Interviewer: The target is a transcriptional repressor from Bacteroidota: MSAIDQTLKIHGLRSTFFRNQVLEIFHKSDYALSLSDIEDYLKEFDRITLYRTLKSFEEKGLIHKISDNTGITKYAACESACSEDHHHHQHVHFHCEMCLKSYCIDVAAVPNVVIPEGYKIFSKEMLLKGICKDCSHKK

The starting minibinder is: NLMRKYRMIMNVESMIKRNNFERALRALMRYAEQLGDREDARYFVLEAINLMEDRLDEIEDDPRLRRRLRRALRRAKRFLKRFEN

The predicted pose of the binder on its target:
Amino acid sequence: MSAIDQTLKIHGLRSTFFRNQVLEIFHKSDYALSLSDIEDYLKEFDRITLYRTLKSFEEKGLIHKISDNTGITKYAACESACSEDHHHHQHVHFHCEMCLKSYCIDVAAVPNVVIPEGYKIFSKEMLLKGICKDCSHKK
Amino acid sequence: NLMRKYRMIMNVESMIKRNNFERALRALMRYAEQLGDREDARYFVLEAINLMEDRLDEIEDDPRLRRRLRRALRRAKRFLKRFEN
């Protein structure tokens, strides 16, 4: 049983060739992927099947959406801390203004904030914008 | 039309989730015939089969329900062969 097969099973998904293909694309990528990015890796696919696969992966905590204010939906693979529970909504995201790639910074924590009594927080996100490590070397 | 295909598969999924497997089978066949493209029909039936297989893995300790689903699944796989070379 491959590592991808085990990851799908642990997250409650039946292993299929297509699910393995898509999840492997995320595991090989260092940055968030748009639908178009994923389609470029796939030779033969059905768009409805791909959309539903991504929806299933998000629902099961294998991937999550990146908020980078570009208007383009992008996804990143979750570390094991991104489960189906309520904790998967605390992510630090980084958008590079030079290469336009976006990243999930897994080692960073979203800061706690003090808010007035009576508010309920369902999720926290932090978006950083700047120049990524790779682009910093290109000046 | 991508939105039409998406609505079709969502309808089939809803029937499967409600254990209306025989109705889901009839719906997937009808929808596949309404699609004008052979490859669109093939992928549609494949996705419906995937939904049935996922549902089968969810059903525990109900042999009658599992048997009904397996029968619908076999019929769907036989129907799929109409779109293969």

Designer: All structures and effects here are computed predictions rather than measurements.

Interviewer: What would you expect from a binder mutant carrying M15L, Y43N, E47N and D61G?

Designer: Expect weaker binding, likely. On binder helix 3, Asn43 lacks tyrosine's hydrogen bond to the target's Glu44, and Asn47 trades a salt bridge with the target's Arg52 for a hydrogen bond to Thr49. Positions 15 and 61 make no lasting contact. The lost bonds may matter, but no substitution is isolated.

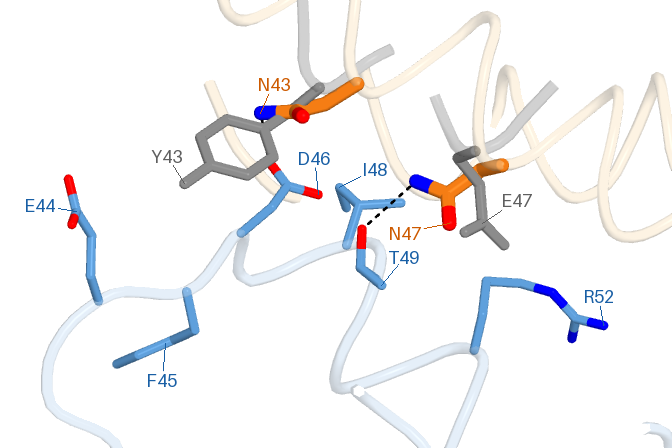
E47N and Y43N near the target's Glu44, Thr49 and Arg52, with old side chains gray, new ones orange and target residues blue. Only one of the repeated predictions is pictured each time, with dashes for its possible hydrogen bonds; a bond that most other predictions lack is treated as absent in the text.

Interviewer: Would a mutant with Y6A, R42E, Y43F and E47I be predicted to bind more weakly than the starting design, or more strongly?

Designer: Much more weakly, the prediction suggests, with no reliable binding arrangement. Alanine removes the helix 1 ring lying against the target's Ile48 and Tyr51. The others remove polar partners for its Glu44 and Arg52, and binder Glu42 could repel Glu44.

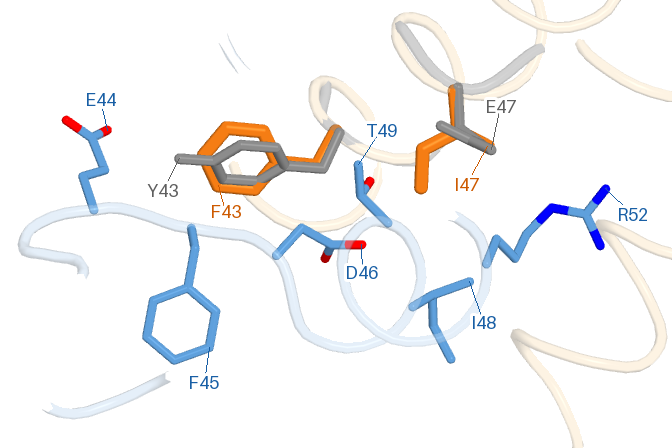
Y43F and E47I overlaid on the earlier pose, near the target's Glu44, Asp46 and Arg52.

Interviewer: Are Y6D, L51K, E53A and D54E predicted to strengthen or weaken binding?

Designer: They are predicted to weaken it greatly, leaving the complex uncertain. Plausibly, the binder's Asp6 suits the hydrophobic patch poorly and its Lys51 repels the target's Arg52. Binder positions 53 and 54, which formed salt bridges with the target's Arg14, also change.

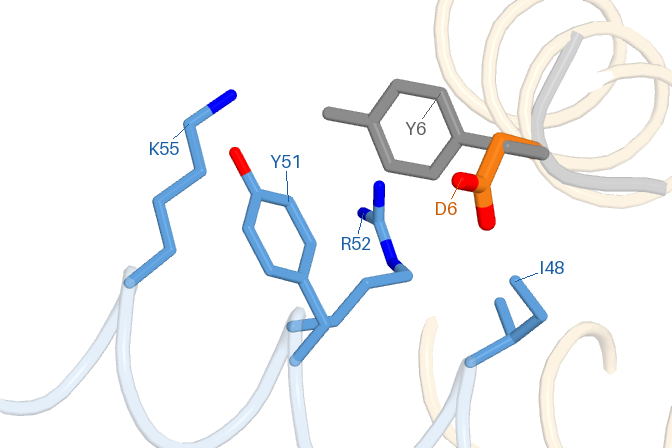
Y6D overlaid on the earlier pose, near the target's Ile48 and Tyr51.

Interviewer: What would you expect from L2F, K5F, E47H and N50Q?

Designer: Far weaker predicted binding, with no dependable placement. Two rings arrive on helix 1 near the target's Ile48, while helix 3 gives up the acid paired with the target's Arg52 and lengthens the amide bonded to Arg14. Their effects can't be separated.

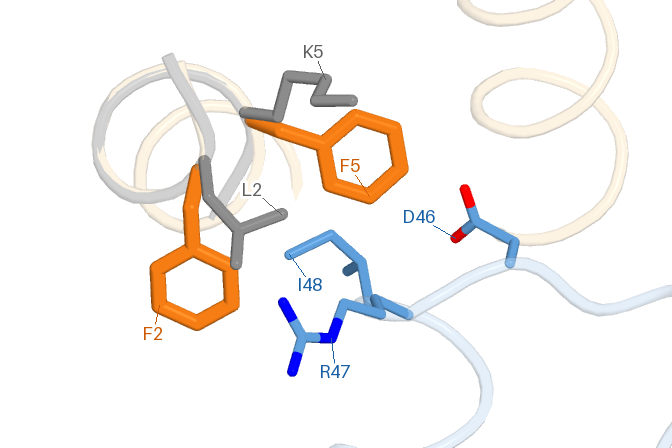
L2F and K5F overlaid on the earlier pose, near the target's Arg47 and Ile48.

Interviewer: Would a mutant with L2F alone be expected to bind more weakly or more strongly?

Designer: More strongly, by prediction, and it becomes the running best. Phenylalanine keeps leucine's contacts with the target's Arg47 and Ile48 and also reaches Tyr51, while binder Lys5 settles against Ile48. The broad ring probably covers this helical surface better.

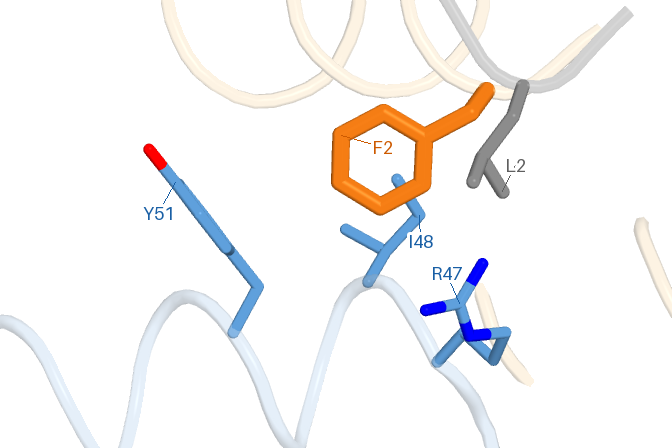
L2F beside the target's Arg47, Ile48 and Tyr51.

Interviewer: With Phe2 kept, do M10E, Y43N, E47D and D57E strengthen or weaken predicted binding?

Designer: Neither; predicted binding stays about the same, so they aren't kept. Glu10 gains a salt bridge with the target's Lys55, Asn43 hydrogen-bonds to its Asp46, and Glu57 rests against its Arg14. Binder Asp47 loses the target's Arg52, bonding to Thr49 close to the like-charged Asp46. Gains and losses may cancel.

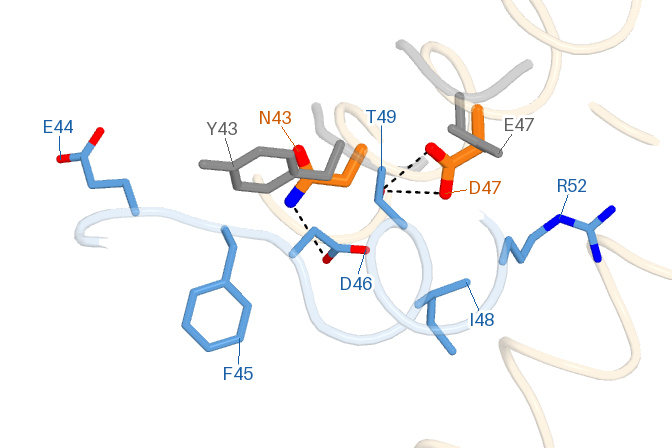
E47D and Y43N near the target's Asp46, Thr49 and Arg52.

Interviewer: What would you expect from E53L?

Designer: Expect weaker binding, likely. Leucine on helix 3 still touches Arg14, in a target loop, but cannot form glutamate's salt bridge. That suggests the charge matters beyond simple contact.

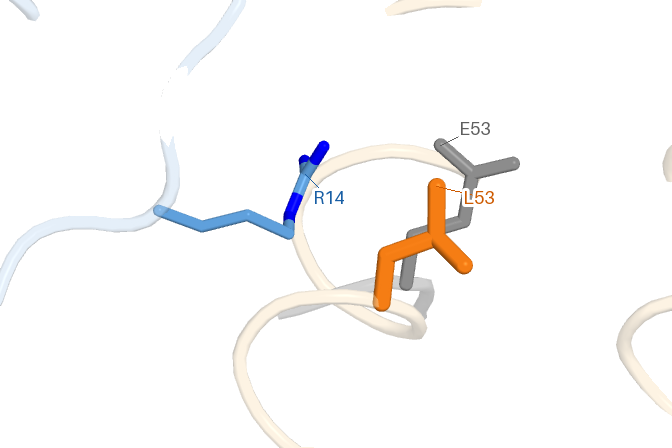
E53L beside the target's Arg14.

Interviewer: Would a mutant with E47N, L51K, E53S and D57N be predicted to bind more weakly than the running best, or more strongly?

Designer: Much more weakly, by prediction, and no convincing complex emerges. Helix 3 loses acids and gains a lysine opposite the target's Arg14 and Arg52, probably spoiling the charge match.

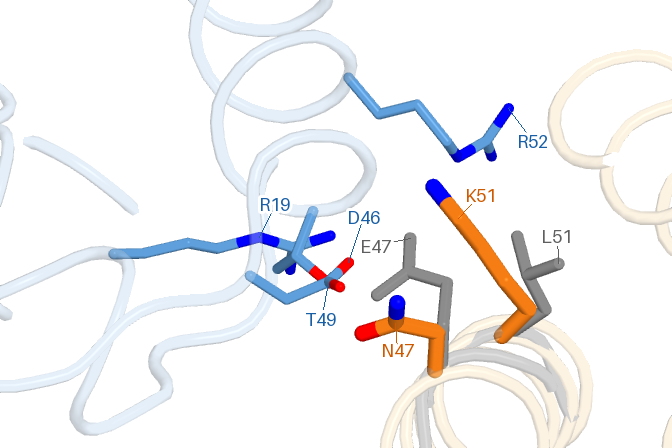
E47N and L51K overlaid on the earlier pose, near the target's Thr49 and Arg52.

Interviewer: Is E47V predicted to strengthen or weaken binding?

Designer: It is predicted to weaken it sharply, with no trustworthy pose. Glutamate paired with the target's Arg52, whereas valine's side chain offers neither charge nor hydrogen bonds. This spot seems to need a polar partner.

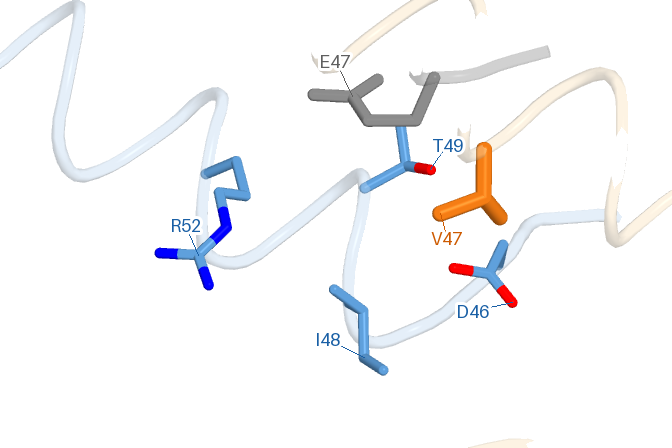
E47V near the target's Asp46, Thr49 and Arg52.

Interviewer: What would you expect from Y6I?

Designer: Expect weaker binding. Isoleucine meets the target's Ile48 and Tyr51 just as tyrosine does, and binder Asp40 even ends its unfavorable approach to the target's Asp46. The contacts don't explain the decline.

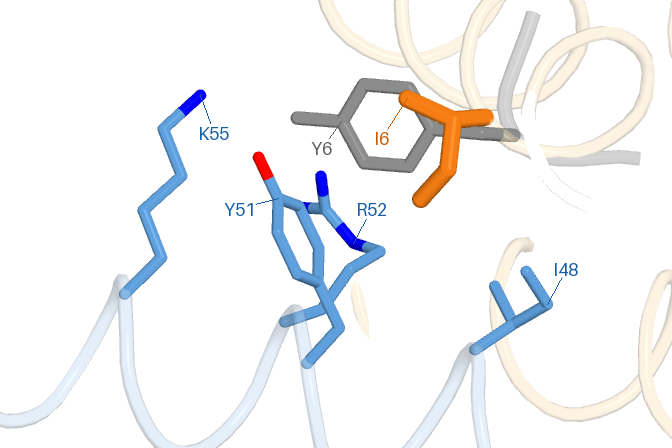
Y6I beside the target's Ile48 and Tyr51.

Interviewer: Would the N50E mutant be expected to bind more weakly or more strongly?

Designer: More weakly, the prediction suggests. Glutamate keeps the backbone hydrogen bond with the target's Arg14 and adds a salt bridge to it, but binder Glu53 loses its own. The long acid may compete with its neighbor.

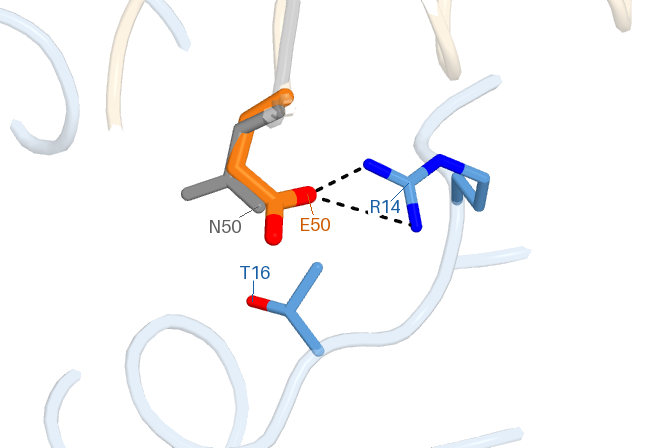
N50E near the target's Arg14 and Thr16.

Interviewer: Is E47D alone predicted to strengthen or weaken binding?

Designer: It is predicted to weaken it greatly. The shorter acid abandons the target's Arg52 for Thr49, placing negative charge near Asp46. Binder Leu51 gains contact with that arginine, but Asn50 loses its backbone hydrogen bond with the target's Arg14. The companion substitutions in the earlier Asp47 mutant presumably compensated.

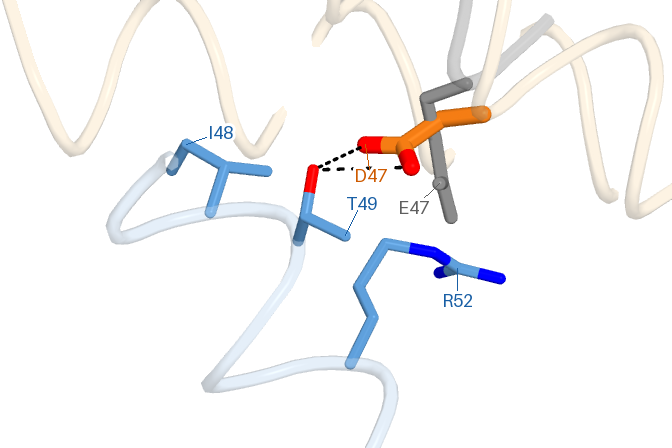
E47D near the target's Thr49 and Arg52.

Interviewer: What would you expect from D57W?

Designer: Expect stronger binding, probably, making this the running best. Aspartate only grazes the target's Arg14, while tryptophan spreads from helix 3 across the loop of Gly12, Leu13 and Arg14. Its reach may be what helps. Binder Asp40 also no longer sits close to the target's Asp46.

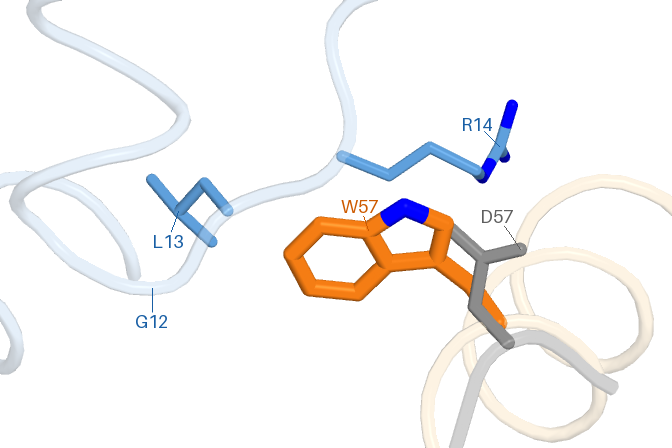
D57W beside the target's Gly12, Leu13 and Arg14.

Interviewer: With Phe2 and Trp57 in place, would a mutant adding Y6L, E47N, N50D and L51I be predicted to bind more weakly or more strongly?

Designer: More strongly, according to the prediction, and all four join the running best. In the previous model, binder Tyr6 touches the target's Tyr51 and Arg52 and hydrogen-bonds to Lys55; leucine instead nestles against Ile48 and Tyr51. Binder Asn47 hydrogen-bonds to the target's Asp46, Thr49 and Arg52, and Ile51 makes fuller contact with that arginine. Binder Asp50 keeps its backbone bond and forms salt bridges with the target's Arg14 and Arg52.

The binder's positions 13 and 47 both lose their salt bridges to the target's Arg52. Asp50 may take over that job, which could explain why Asn47 suits this mutant and appeared in poorer ones earlier. No single substitution can be credited, though.

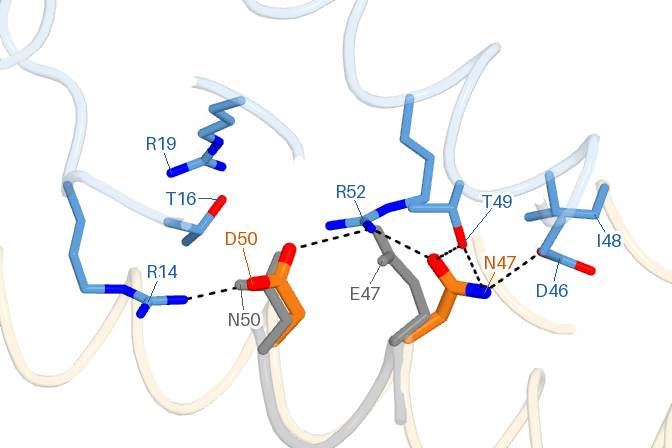
E47N and N50D among the target's Arg14, Asp46, Thr49 and Arg52.

Interviewer: Is W57E predicted to strengthen or weaken binding?

Designer: Neither; predicted binding is about equal, and Trp57 stays. Glutamate lets go of the target's Gly12 and Leu13 but still lies along Arg14. Binder Glu53 also leans on that arginine, and Asp50 gains a salt bridge with the target's Arg19. These gains may offset the lost coverage, so a ring doesn't seem essential.

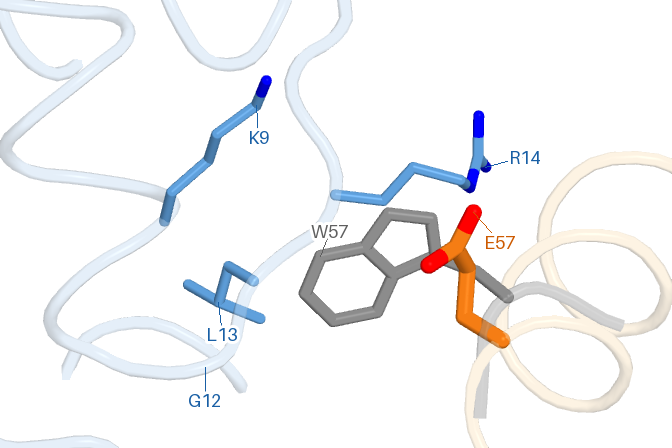
W57E near the target's Gly12, Leu13 and Arg14.

Interviewer: What would you expect from L6H, I9F, Y43H and I51N?

Designer: Expect weaker binding, likely. His6 keeps the target's Tyr51 but loses Ile48, and Asn51 only brushes its Arg52, although binder Asn47 moves against it. Phe9 and His43 retain contact with the target's Arg52 and Asp46, respectively. Binder Glu53 loses its salt bridge, which, with the reduced hydrophobic contact, may account for the drop.

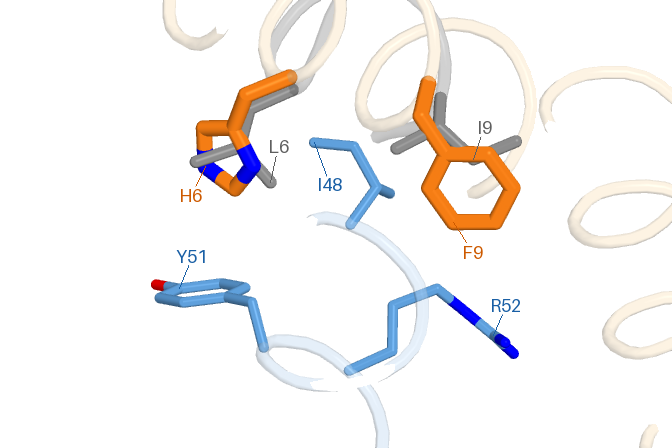
L6H and I9F near the target's Ile48, Tyr51 and Arg52.

Interviewer: Would a mutant with L6F, N47D, D50M and D54E be expected to bind more weakly or more strongly?

Designer: Far more weakly, the prediction says, with no credible arrangement. Methionine removes the acid linking the target's Arg14 and Arg52, and binder Asp47 could repel the target's Asp46. The larger side chains at binder positions 6 and 54 may also contribute.

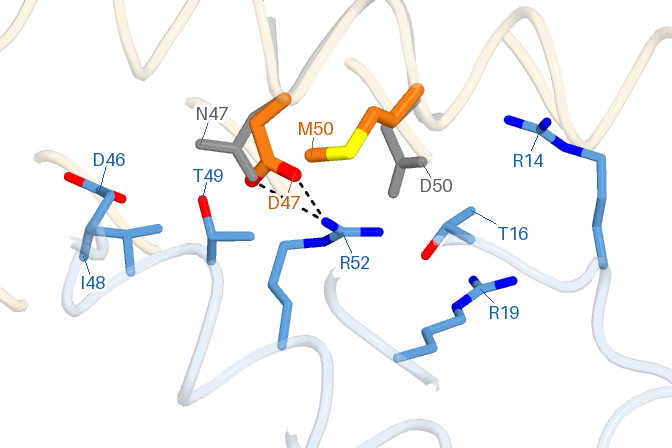
N47D and D50M near the target's Arg14, Asp46 and Arg52.

Interviewer: Is D54F predicted to strengthen or weaken binding?

Designer: It is predicted to weaken it severely, leaving the binder's placement unresolved. Aspartate forms salt bridges with the target's Arg14 and Arg19, and a bulky neutral ring can supply neither. Both mutants containing D54E also fared very poorly, so short length may matter too, though those carried other substitutions.

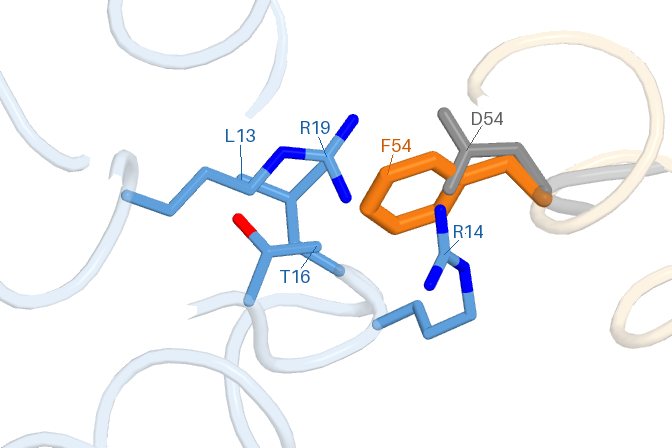
D54F overlaid on the earlier pose, near the target's Arg14 and Arg19.

Interviewer: Which design is best overall?

Designer: The one carrying L2F, Y6L, E47N, N50D, L51I and D57W. Its interface is confidently modelled, and its predicted binding is far better than the starting design's: NFMRKLRMIMNVESMIKRNNFERALRALMRYAEQLGDREDARYFVLNAIDIMEDRLWEIEDDPRLRRRLRRALRRAKRFLKRFEN

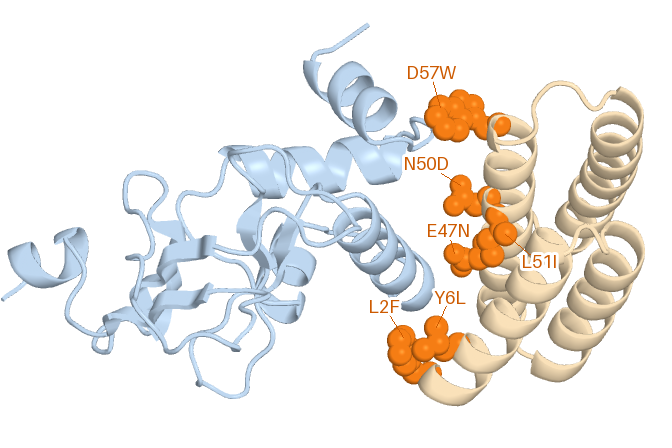
The final complex, with the target pale blue, the binder pale orange and side chains that differ from the start as orange spheres.

Interviewer: What does this target want from a binder?

Designer: The predictions favor hydrophobic contact from helix 1 and a largely acidic face on helix 3. The binder's Phe2 and Leu6, helped by Lys5, cover the target's patch around Ile48 and Tyr51. Its Ile9 and Ile51 lie against the target's Arg52, and its Tyr43 against Asp46.

The binder's Asp50, Glu53 and Asp54 all engage the target's Arg14, with Asp50 also reaching Arg52 and Asp54 reaching Arg19. Binder position 47 favors a polar side chain that reaches the target's Arg52: glutamate, or asparagine in the combination containing Asp50. Position 57 favors enough length to lie along the target's Arg14, whether tryptophan or glutamate.

The predictions argue against hydrophobic replacements at binder positions 47, 53 and 54, and against lone changes to aspartate at 47, isoleucine at 6 or glutamate at 50. An added salt bridge seems of little value if it costs a neighbor its own.